The surface covered by the binder was a patch of loops and adjoining helices on subunit IIB of a PTS galactitol transporter from the Terrabacteria group. The loops were rich in small and polar residues, while the helices supplied most of the larger hydrophobic side chains. The binder was a nanobody, altered by successive replacements that were each made on the best design so far. Every structure and binding outcome described here was predicted by computation, and none was measured.

Target sequence: MKKILVACGSGIATSTAVNNKIKNILDSNGYKGEYEINQIKVTEAPRLSPKYDFLISTTQEPAGLECEYVSAVPFLTGVNIQKATDEILELMKK

Starting nanobody: QVQLQESGGGLVQAGGSLRLSCAASGNVASIILIGWYRQAPGKEREFVAAILDDGRTNYADSVKGRFTISRDNAKNTVYLQMNSLKPEDTAVYYCASNGLEYWGQGTQVTVSS

In silico complex, binder last:
């Protein structure tokens, strides 16, 4: 069971498209029921990160993070989606 | 909901310049990223440039050095300054937000040789 933090933007609402894209990737790759997603504001990530496996965020990597980090920007631009997908799937294997 | 409206397209000679505008309305606070995409007849839609809410920018290799994306937060408008235009830049240009959730209707750019 992997525990995942998701953050979108600097204090604005979480993007439904980003969250849905992440769920589709995980479910399509056999991880349905094998993860929990907690949608947060990025400012909460350092405090929460010790209890989580990785953060997926549209922001730059926050200072003081105690888990792995993946940029969600490819899911917003539509560019390099496979590279970001591969990063997420590698973290699911660890 | 977010609405996006492109403007500024037109006919220009090779080597010329155009500035495209993407005006956003509705729930603009939900916009994390606005990107420009283009589609020429018979080709797949391709990424051109994007700007994030924190000011970071991304460009396709084919337009680096020629195109500049910028934002005016007071007007909720993103601009694409296109310089040194080439016939291969001819396309319908679209702006889109947040992982292609919302799209404009497109503006035609035609570059004659």

Residues were numbered sequentially along each chain, not by an antibody scheme. In the starting model, the target's helical Leu76 lay against Ile32 and Leu33 of the binder's CDR1 and shared a backbone hydrogen bond with Gly99 of CDR3. Ile32 also reached target Cys8. From the framework, Tyr37 hydrogen-bonded to the backbone of target Thr77, and Phe47 rested on Thr77 and Val79. In CDR2, Leu52 met target Val73, while Arg56 bonded to the backbone of Thr58 and lay along Thr59 and Gln60. Glu101 of CDR3 bonded to the backbone of target Ala17.

## Variant 1: Ser98 and Leu99

Replacing asparagine 98 with serine and glycine 99 with leucine, both in CDR3, gave a variant expected to be a far weaker binder than the start. Asn98 had only grazed target Ser15, Ala17 and Leu76, whereas Gly99 had bonded to the Leu76 backbone. The variant could not be placed reliably on the target, and the effects of the two replacements could not be separated.

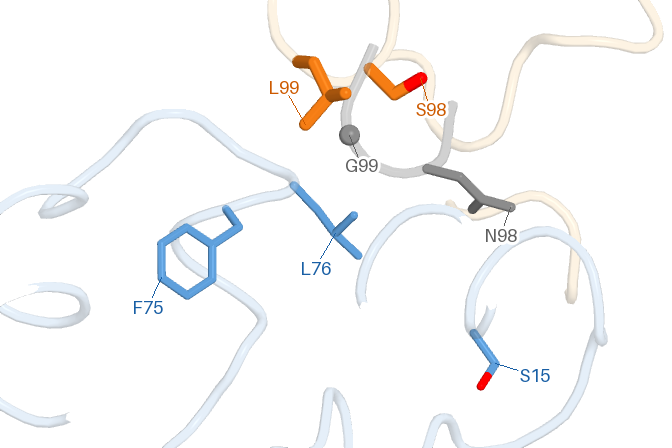
Asparagine 98 to serine and glycine 99 to leucine, with old side chains in gray, new ones in orange, and target Ser15, Phe75 and Leu76 in blue. These views use one predicted model apiece and draw its polar contacts as dashes; the text follows the consensus of the predictions, so the two can differ.

## Variant 2: Val99

Glycine 99 to valine, made alone, was far inferior by the score. The backbone bond to target Leu76 gave way to a model with no dependable binding orientation. Glycine permits close approach and unusual backbone angles, and a branched side chain may have hindered either.

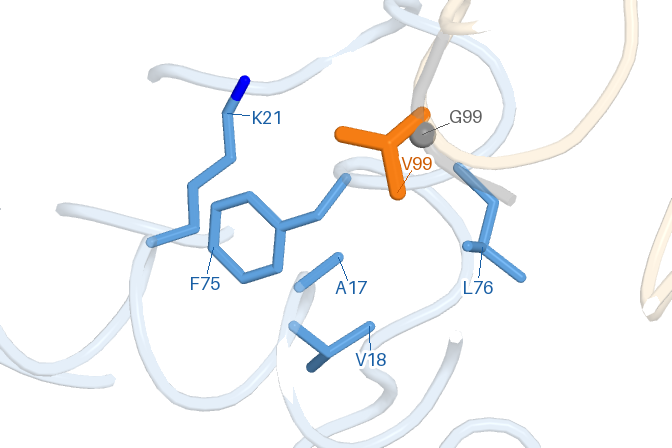
Glycine 99 to valine, near target Ala17, Val18, Lys21, Phe75 and Leu76.

## Variant 3: Arg29

In CDR1, alanine 29 to arginine left the score essentially unchanged and was not retained. Neither residue held a steady contact with the target, so the added charge apparently found no partner. A new contact between binder Ile32 and target Ser15 brought no evident benefit.

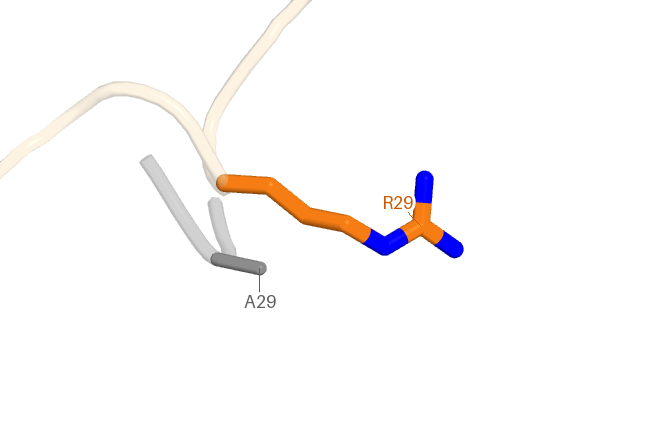
Alanine 29 to arginine, with no target residue close enough to draw.

## Variant 4: Leu98

A weaker binder was expected from asparagine 98 to leucine. Where asparagine had only brushed the target, leucine settled against Leu76, but the nanobody shifted and its Ile32 lost both Cys8 and Leu76. The new hydrophobic contact in CDR3 seemed to come at the expense of those in CDR1.

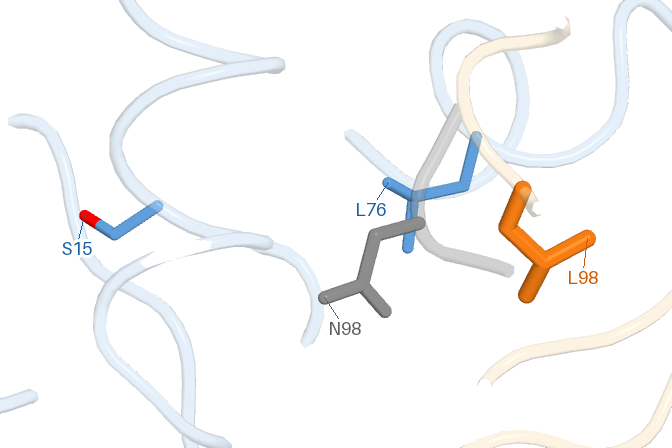
Asparagine 98 to leucine, beside target Ser15 and Leu76.

## Variant 5: Thr32

Isoleucine 32 to threonine was inferior by the score. Isoleucine had lain against target Cys8 and Leu76; threonine kept Leu76, lost Cys8, touched Thr58 and hydrogen-bonded to Thr14. A hydroxyl must shed water to enter an interface, and the new bond may not have repaid that cost and the loss of nonpolar surface.

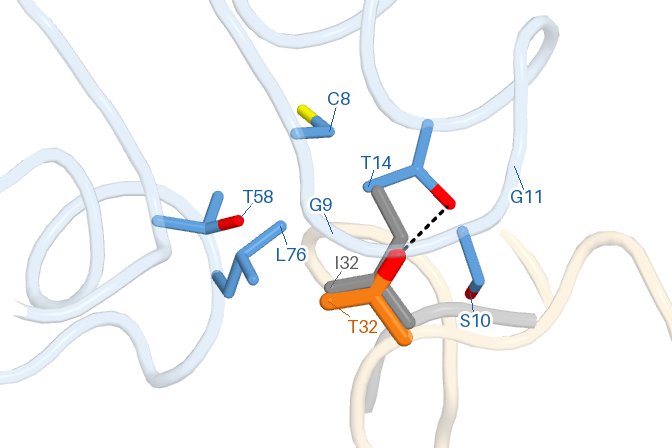
Isoleucine 32 to threonine, among target residues including Cys8, Thr14, Thr58 and Leu76.

## Variant 6: Val30

With serine 30 to valine, predicted binding stayed about level, and the starting design was kept. This CDR1 position made no lasting target contact in either form, which probably explained its indifference to polarity. Binder Ile32 again picked up target Ser15 without apparent gain.

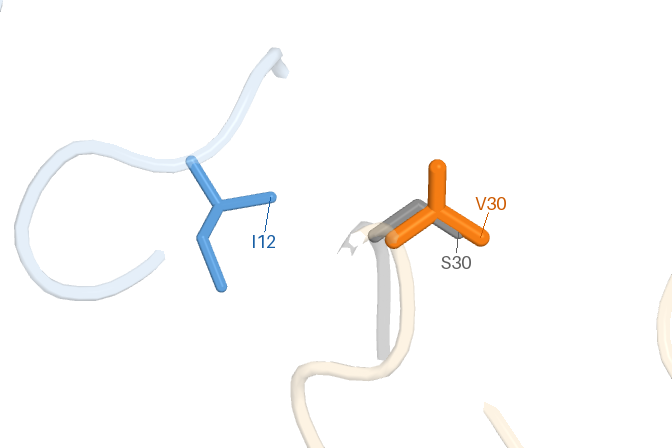
Serine 30 to valine, shown with target Ile12.

## Variant 7: Thr99

The variant carrying glycine 99 to threonine was expected to be a weaker binder. No trustworthy complex emerged, leaving the fate of the backbone bond to target Leu76 unknown. Threonine branches next to the backbone as valine does and may have constrained CDR3 similarly, although its penalty was smaller.

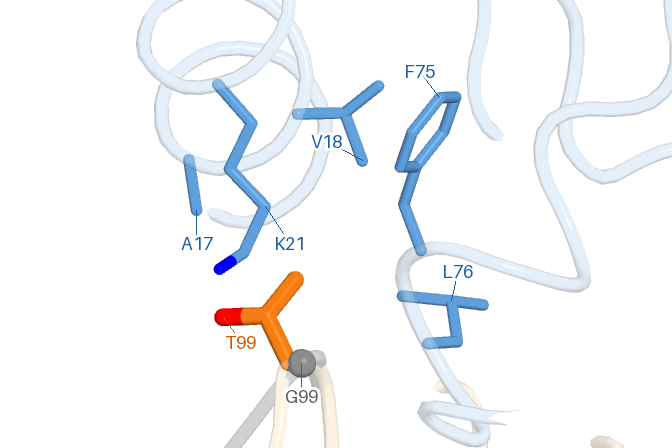
Glycine 99 to threonine, near target Ala17, Val18, Lys21, Phe75 and Leu76.

## Variant 8: Pro32

By the score, isoleucine 32 to proline was far inferior. The side chain that had met target Cys8 and Leu76 was gone, and the nanobody's placement became uncertain. Proline restricts the backbone and lacks an amide hydrogen, so it plausibly distorted CDR1.

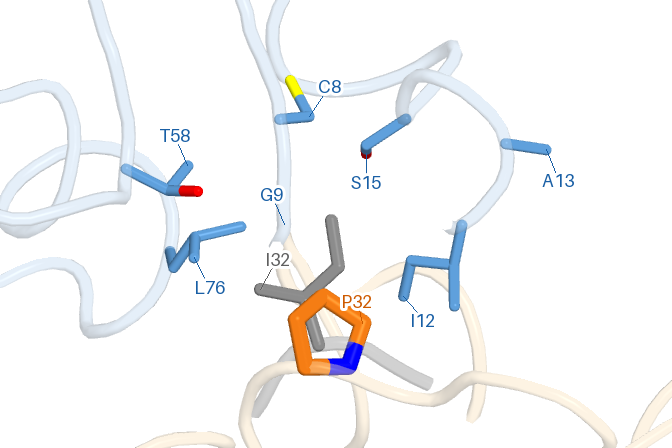
Isoleucine 32 to proline, laid onto the earlier design's pose near target Cys8, Thr58 and Leu76.

## Variant 9: Met32

Isoleucine 32 to methionine was expected to yield a weaker binder. Methionine preserved the contacts with target Cys8 and Leu76 and added Ser15, so the contacts alone did not explain the decline. One possibility was the cost of immobilizing a longer, more flexible side chain.

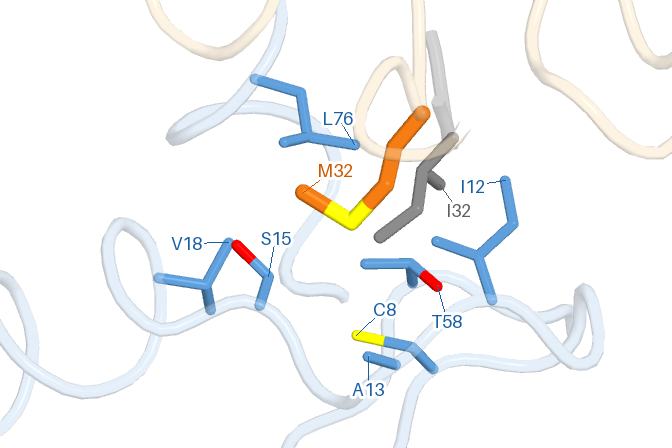
Isoleucine 32 to methionine, among target residues including Cys8, Ser15 and Leu76.

## Variant 10: Leu58

Asparagine 58 to leucine, in the binder's CDR2, was superior by the score and became the best design so far. Asparagine had lightly touched target Val73, and leucine brushed both Val73 and Thr77. A nonpolar side chain may have better suited the methyl groups of these helical residues, though such faint contacts explained the gain only in part.

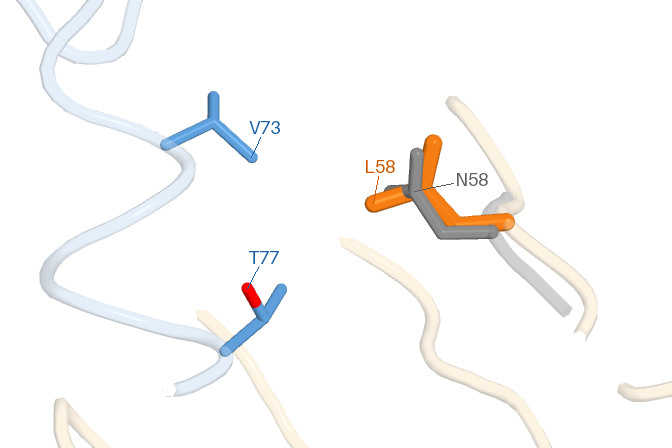
Asparagine 58 to leucine, beside target Val73 and Thr77.

## Variant 11: Met58 and Glu99

Together, leucine 58 to methionine and glycine 99 to glutamate were expected to make a weaker binder than the Leu58 design. Methionine lay more fully against target Val73 and Thr77. Glutamate kept the backbone bond to Leu76, contacted Ala17, Phe75 and Leu76, and bonded to the Val18 backbone, while binder Arg56 gained target Thr59. A side chain could therefore fit at position 99, but the richer contacts did not account for the outcome. Partial burial of a charge was a possible cause, although neither replacement was isolated.

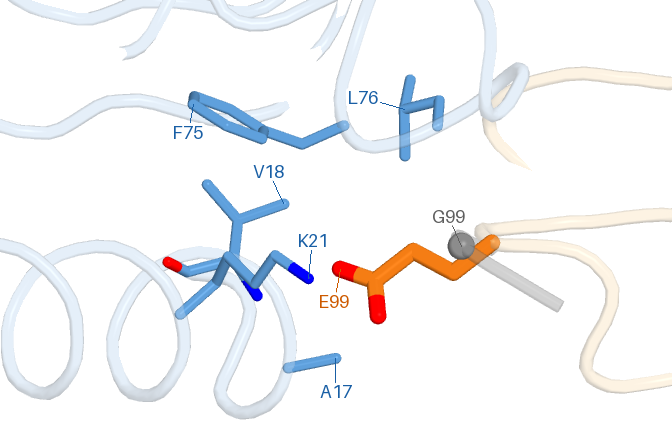
Glycine 99 to glutamate, near target Ala17, Val18, Lys21, Phe75 and Leu76.

## Variant 12: Arg29 with Leu58

Alanine 29 to arginine, now made on the Leu58 design, scored comparably and was not carried forward. As before, neither residue engaged the target consistently. Binder Arg56 gained a contact with target Thr59, to no noticeable effect.

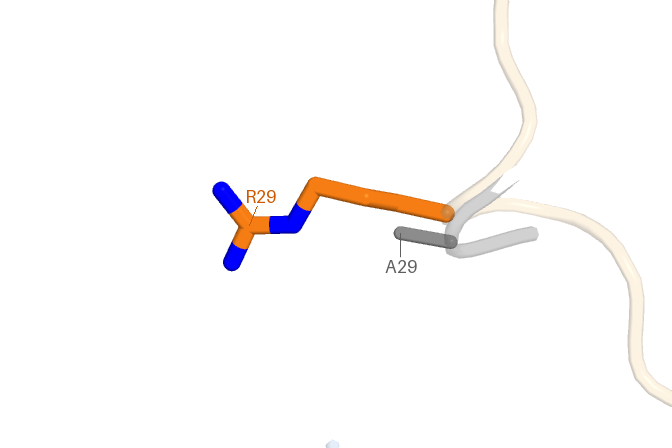
Alanine 29 to arginine, with no target residue near enough to be shown.

## Variant 13: Val33

Leucine 33 to valine was neither superior nor inferior by the score, and leucine stayed. In the best design so far, this CDR1 residue reached target Leu76 and Thr77; the shorter valine kept only Leu76, while binder Leu52 gained target Val73. The Thr77 contact thus appeared either dispensable or compensated.

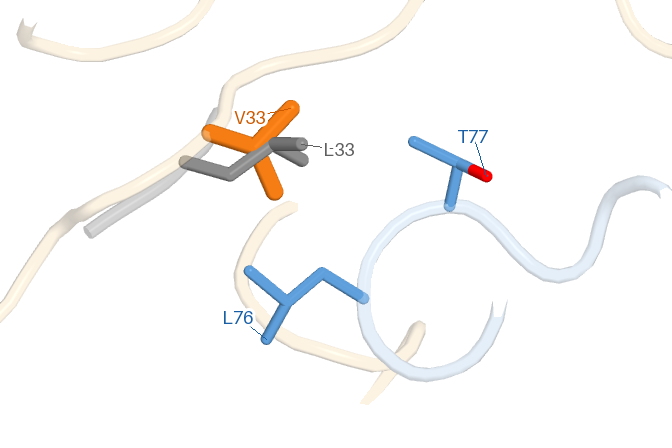
Leucine 33 to valine, beside target Leu76 and Thr77.

## Variant 14: Val32 and Gln100

A stronger binder was expected when isoleucine 32 to valine was combined with leucine 100 to glutamine, and both joined Leu58 in the best design so far. Valine kept the contacts that isoleucine had by then with target Cys8, Thr58 and Leu76, and added Gly9. In CDR3, Leu100 had only skimmed target Leu76 and Thr77, whereas glutamine hydrogen-bonded to the Thr77 backbone. Elsewhere, binder Asp53 gained a hydrogen bond to target Ser10, and Leu33 lost Thr77.

The smaller valine may have let the target's loop sit closer, and glutamine may have satisfied an available backbone group. Either replacement, or both, could have produced the gain.

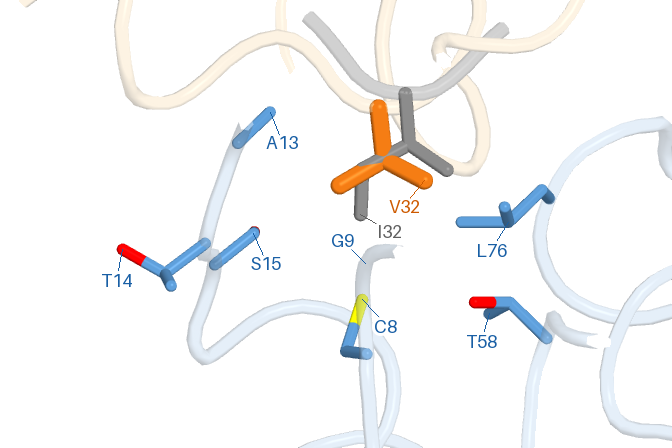
Isoleucine 32 to valine, among target residues including Cys8, Gly9, Thr58 and Leu76.

## Variant 15: Asp31 and Asp99

The pairing of isoleucine 31 to aspartate with glycine 99 to aspartate was far inferior by the score. Ile31 in CDR1 had made only marginal contact with target Ala13, and Gly99 had bonded to Leu76; afterwards, no reliable arrangement was predicted. The earlier results made position 99 the likelier cause, but a contribution from the charge at 31 could not be excluded.

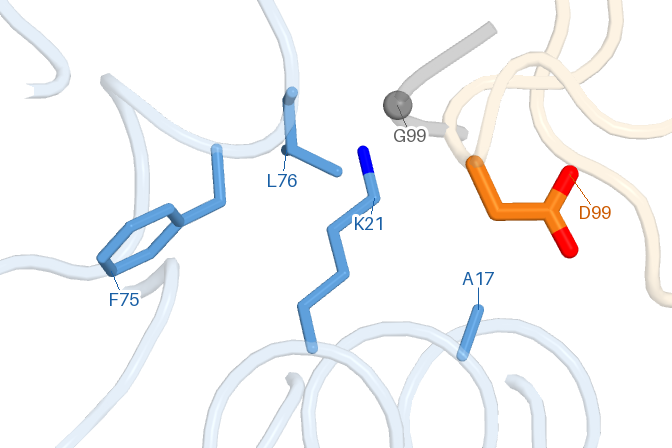
Glycine 99 to aspartate, near target Ala17, Lys21, Phe75 and Leu76.

## Variant 16: Pro33 and Arg98

Leucine 33 to proline with asparagine 98 to arginine was expected to be a much weaker binder. Proline lost the contact with target Leu76, and arginine hydrogen-bonded to Thr14 in place of the bond that Asn98 now made to Ser15. The nanobody shifted, its Leu52 gaining target Val73 while Val32 lost Cys8, Gly9 and Leu76. This loss of CDR1 packing probably mattered, whether the rigid proline or the bulky arginine set it off.

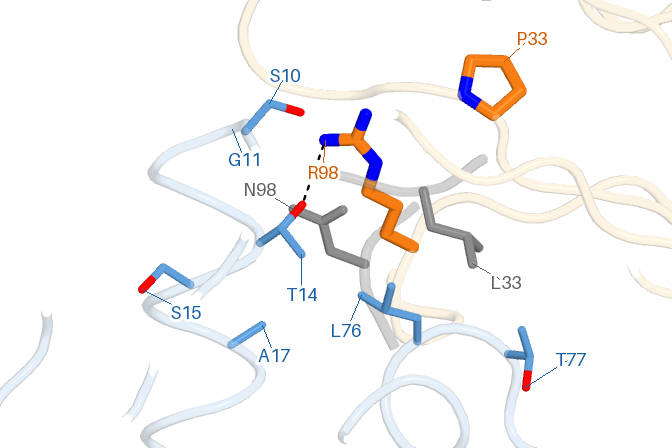
Leucine 33 to proline and asparagine 98 to arginine, with target residues including Thr14, Ser15, Leu76 and Thr77.

## Variant 17: Ser29 and Ile32

Alanine 29 to serine, accompanied by valine 32 to isoleucine, proved inferior by the score. In the best design so far, Ala29 shared a backbone hydrogen bond with target Thr14, which serine did not maintain. Isoleucine kept target Cys8 and Leu76 but exchanged Gly9 and Thr58 for Thr14. The result was consistent with a better fit for valine, without separating that from the change at 29.

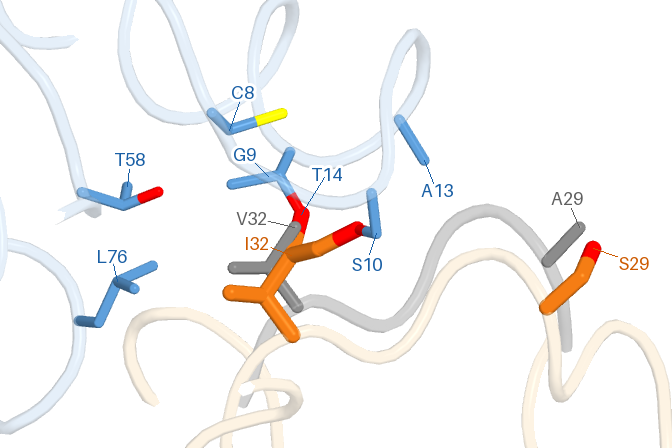
Alanine 29 to serine and valine 32 to isoleucine, with target residues including Cys8, Gly9, Thr14, Thr58 and Leu76.

## Variant 18: Asp101

A far weaker binder was expected from glutamate 101 to aspartate in CDR3. Glutamate had lightly touched target Ser15 and Ala17, and aspartate grazed only Ala17, while binder Val32 traded Gly9 for Thr14. Since the charge was conserved, side-chain length may have mattered, but these small contact changes did not explain so large a decline.

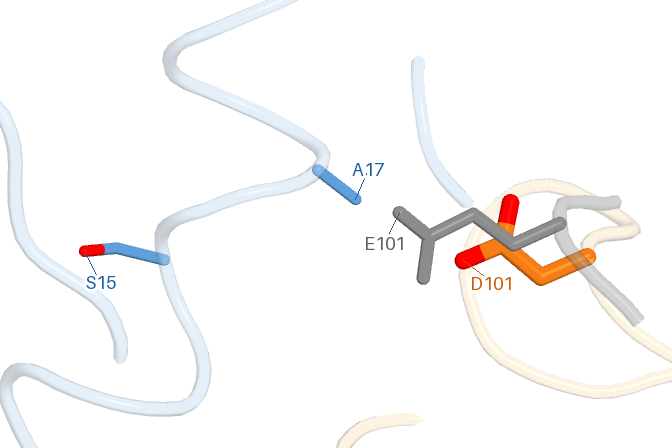
Glutamate 101 to aspartate, beside target Ser15 and Ala17.

## The resulting design and the target's preferences

The best design overall was variant 14, which differed from the start by isoleucine 32 to valine, asparagine 58 to leucine and leucine 100 to glutamine. It was far superior to the start by the score, although its interface was predicted with only moderate confidence.

Final nanobody: QVQLQESGGGLVQAGGSLRLSCAASGNVASIVLIGWYRQAPGKEREFVAAILDDGRTLYADSVKGRFTISRDNAKNTVYLQMNSLKPEDTAVYYCASNGQEYWGQGTQVTVSS

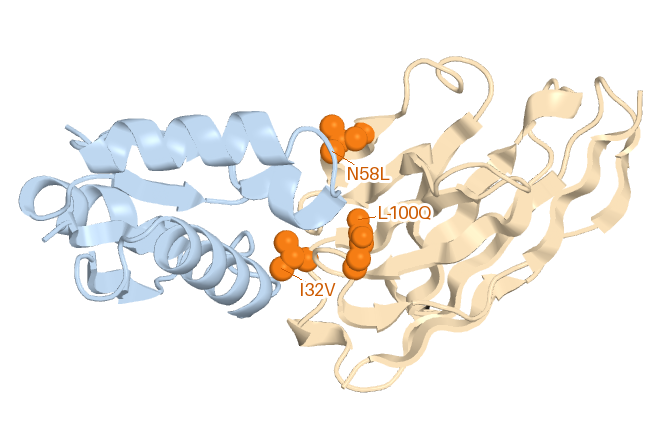
The whole final complex, with the target in pale blue, the binder in pale orange, and side chains that differ from the start as orange spheres.

The predictions favored compact hydrophobic packing around target Leu76, surrounded by hydrogen bonds, many of them to the target's backbone. Binder Val32 bridged Leu76 and the loop residues Cys8, Gly9 and Thr58, with either leucine or valine serving at 33. Phe47 covered target Thr77 and Val79, and leucine was preferred to asparagine at binder position 58. Gly99 bonded to the Leu76 backbone, and Tyr37 and Gln100 to that of Thr77. Along the target's loops, binder Ala29, Asp53, Arg56 and Asn98 bonded to Thr14, Ser10, Thr58 and Ser15, respectively. Tyr37, Phe47, Asp53 and Arg56 were never varied, and Val32 and Gln100 were favored only as a pair.

The predictions also favored keeping glycine at 99, asparagine at 98 and glutamate at 101, since every variant that altered one of them was inferior, often in company with a second replacement. They disfavored threonine, methionine and especially proline at 32, and gave no reward for arginine at 29 or valine at 30. Additional contacts were not in themselves an advantage, and changes that pulled CDR1 away from target Cys8 and Leu76 were ones to avoid.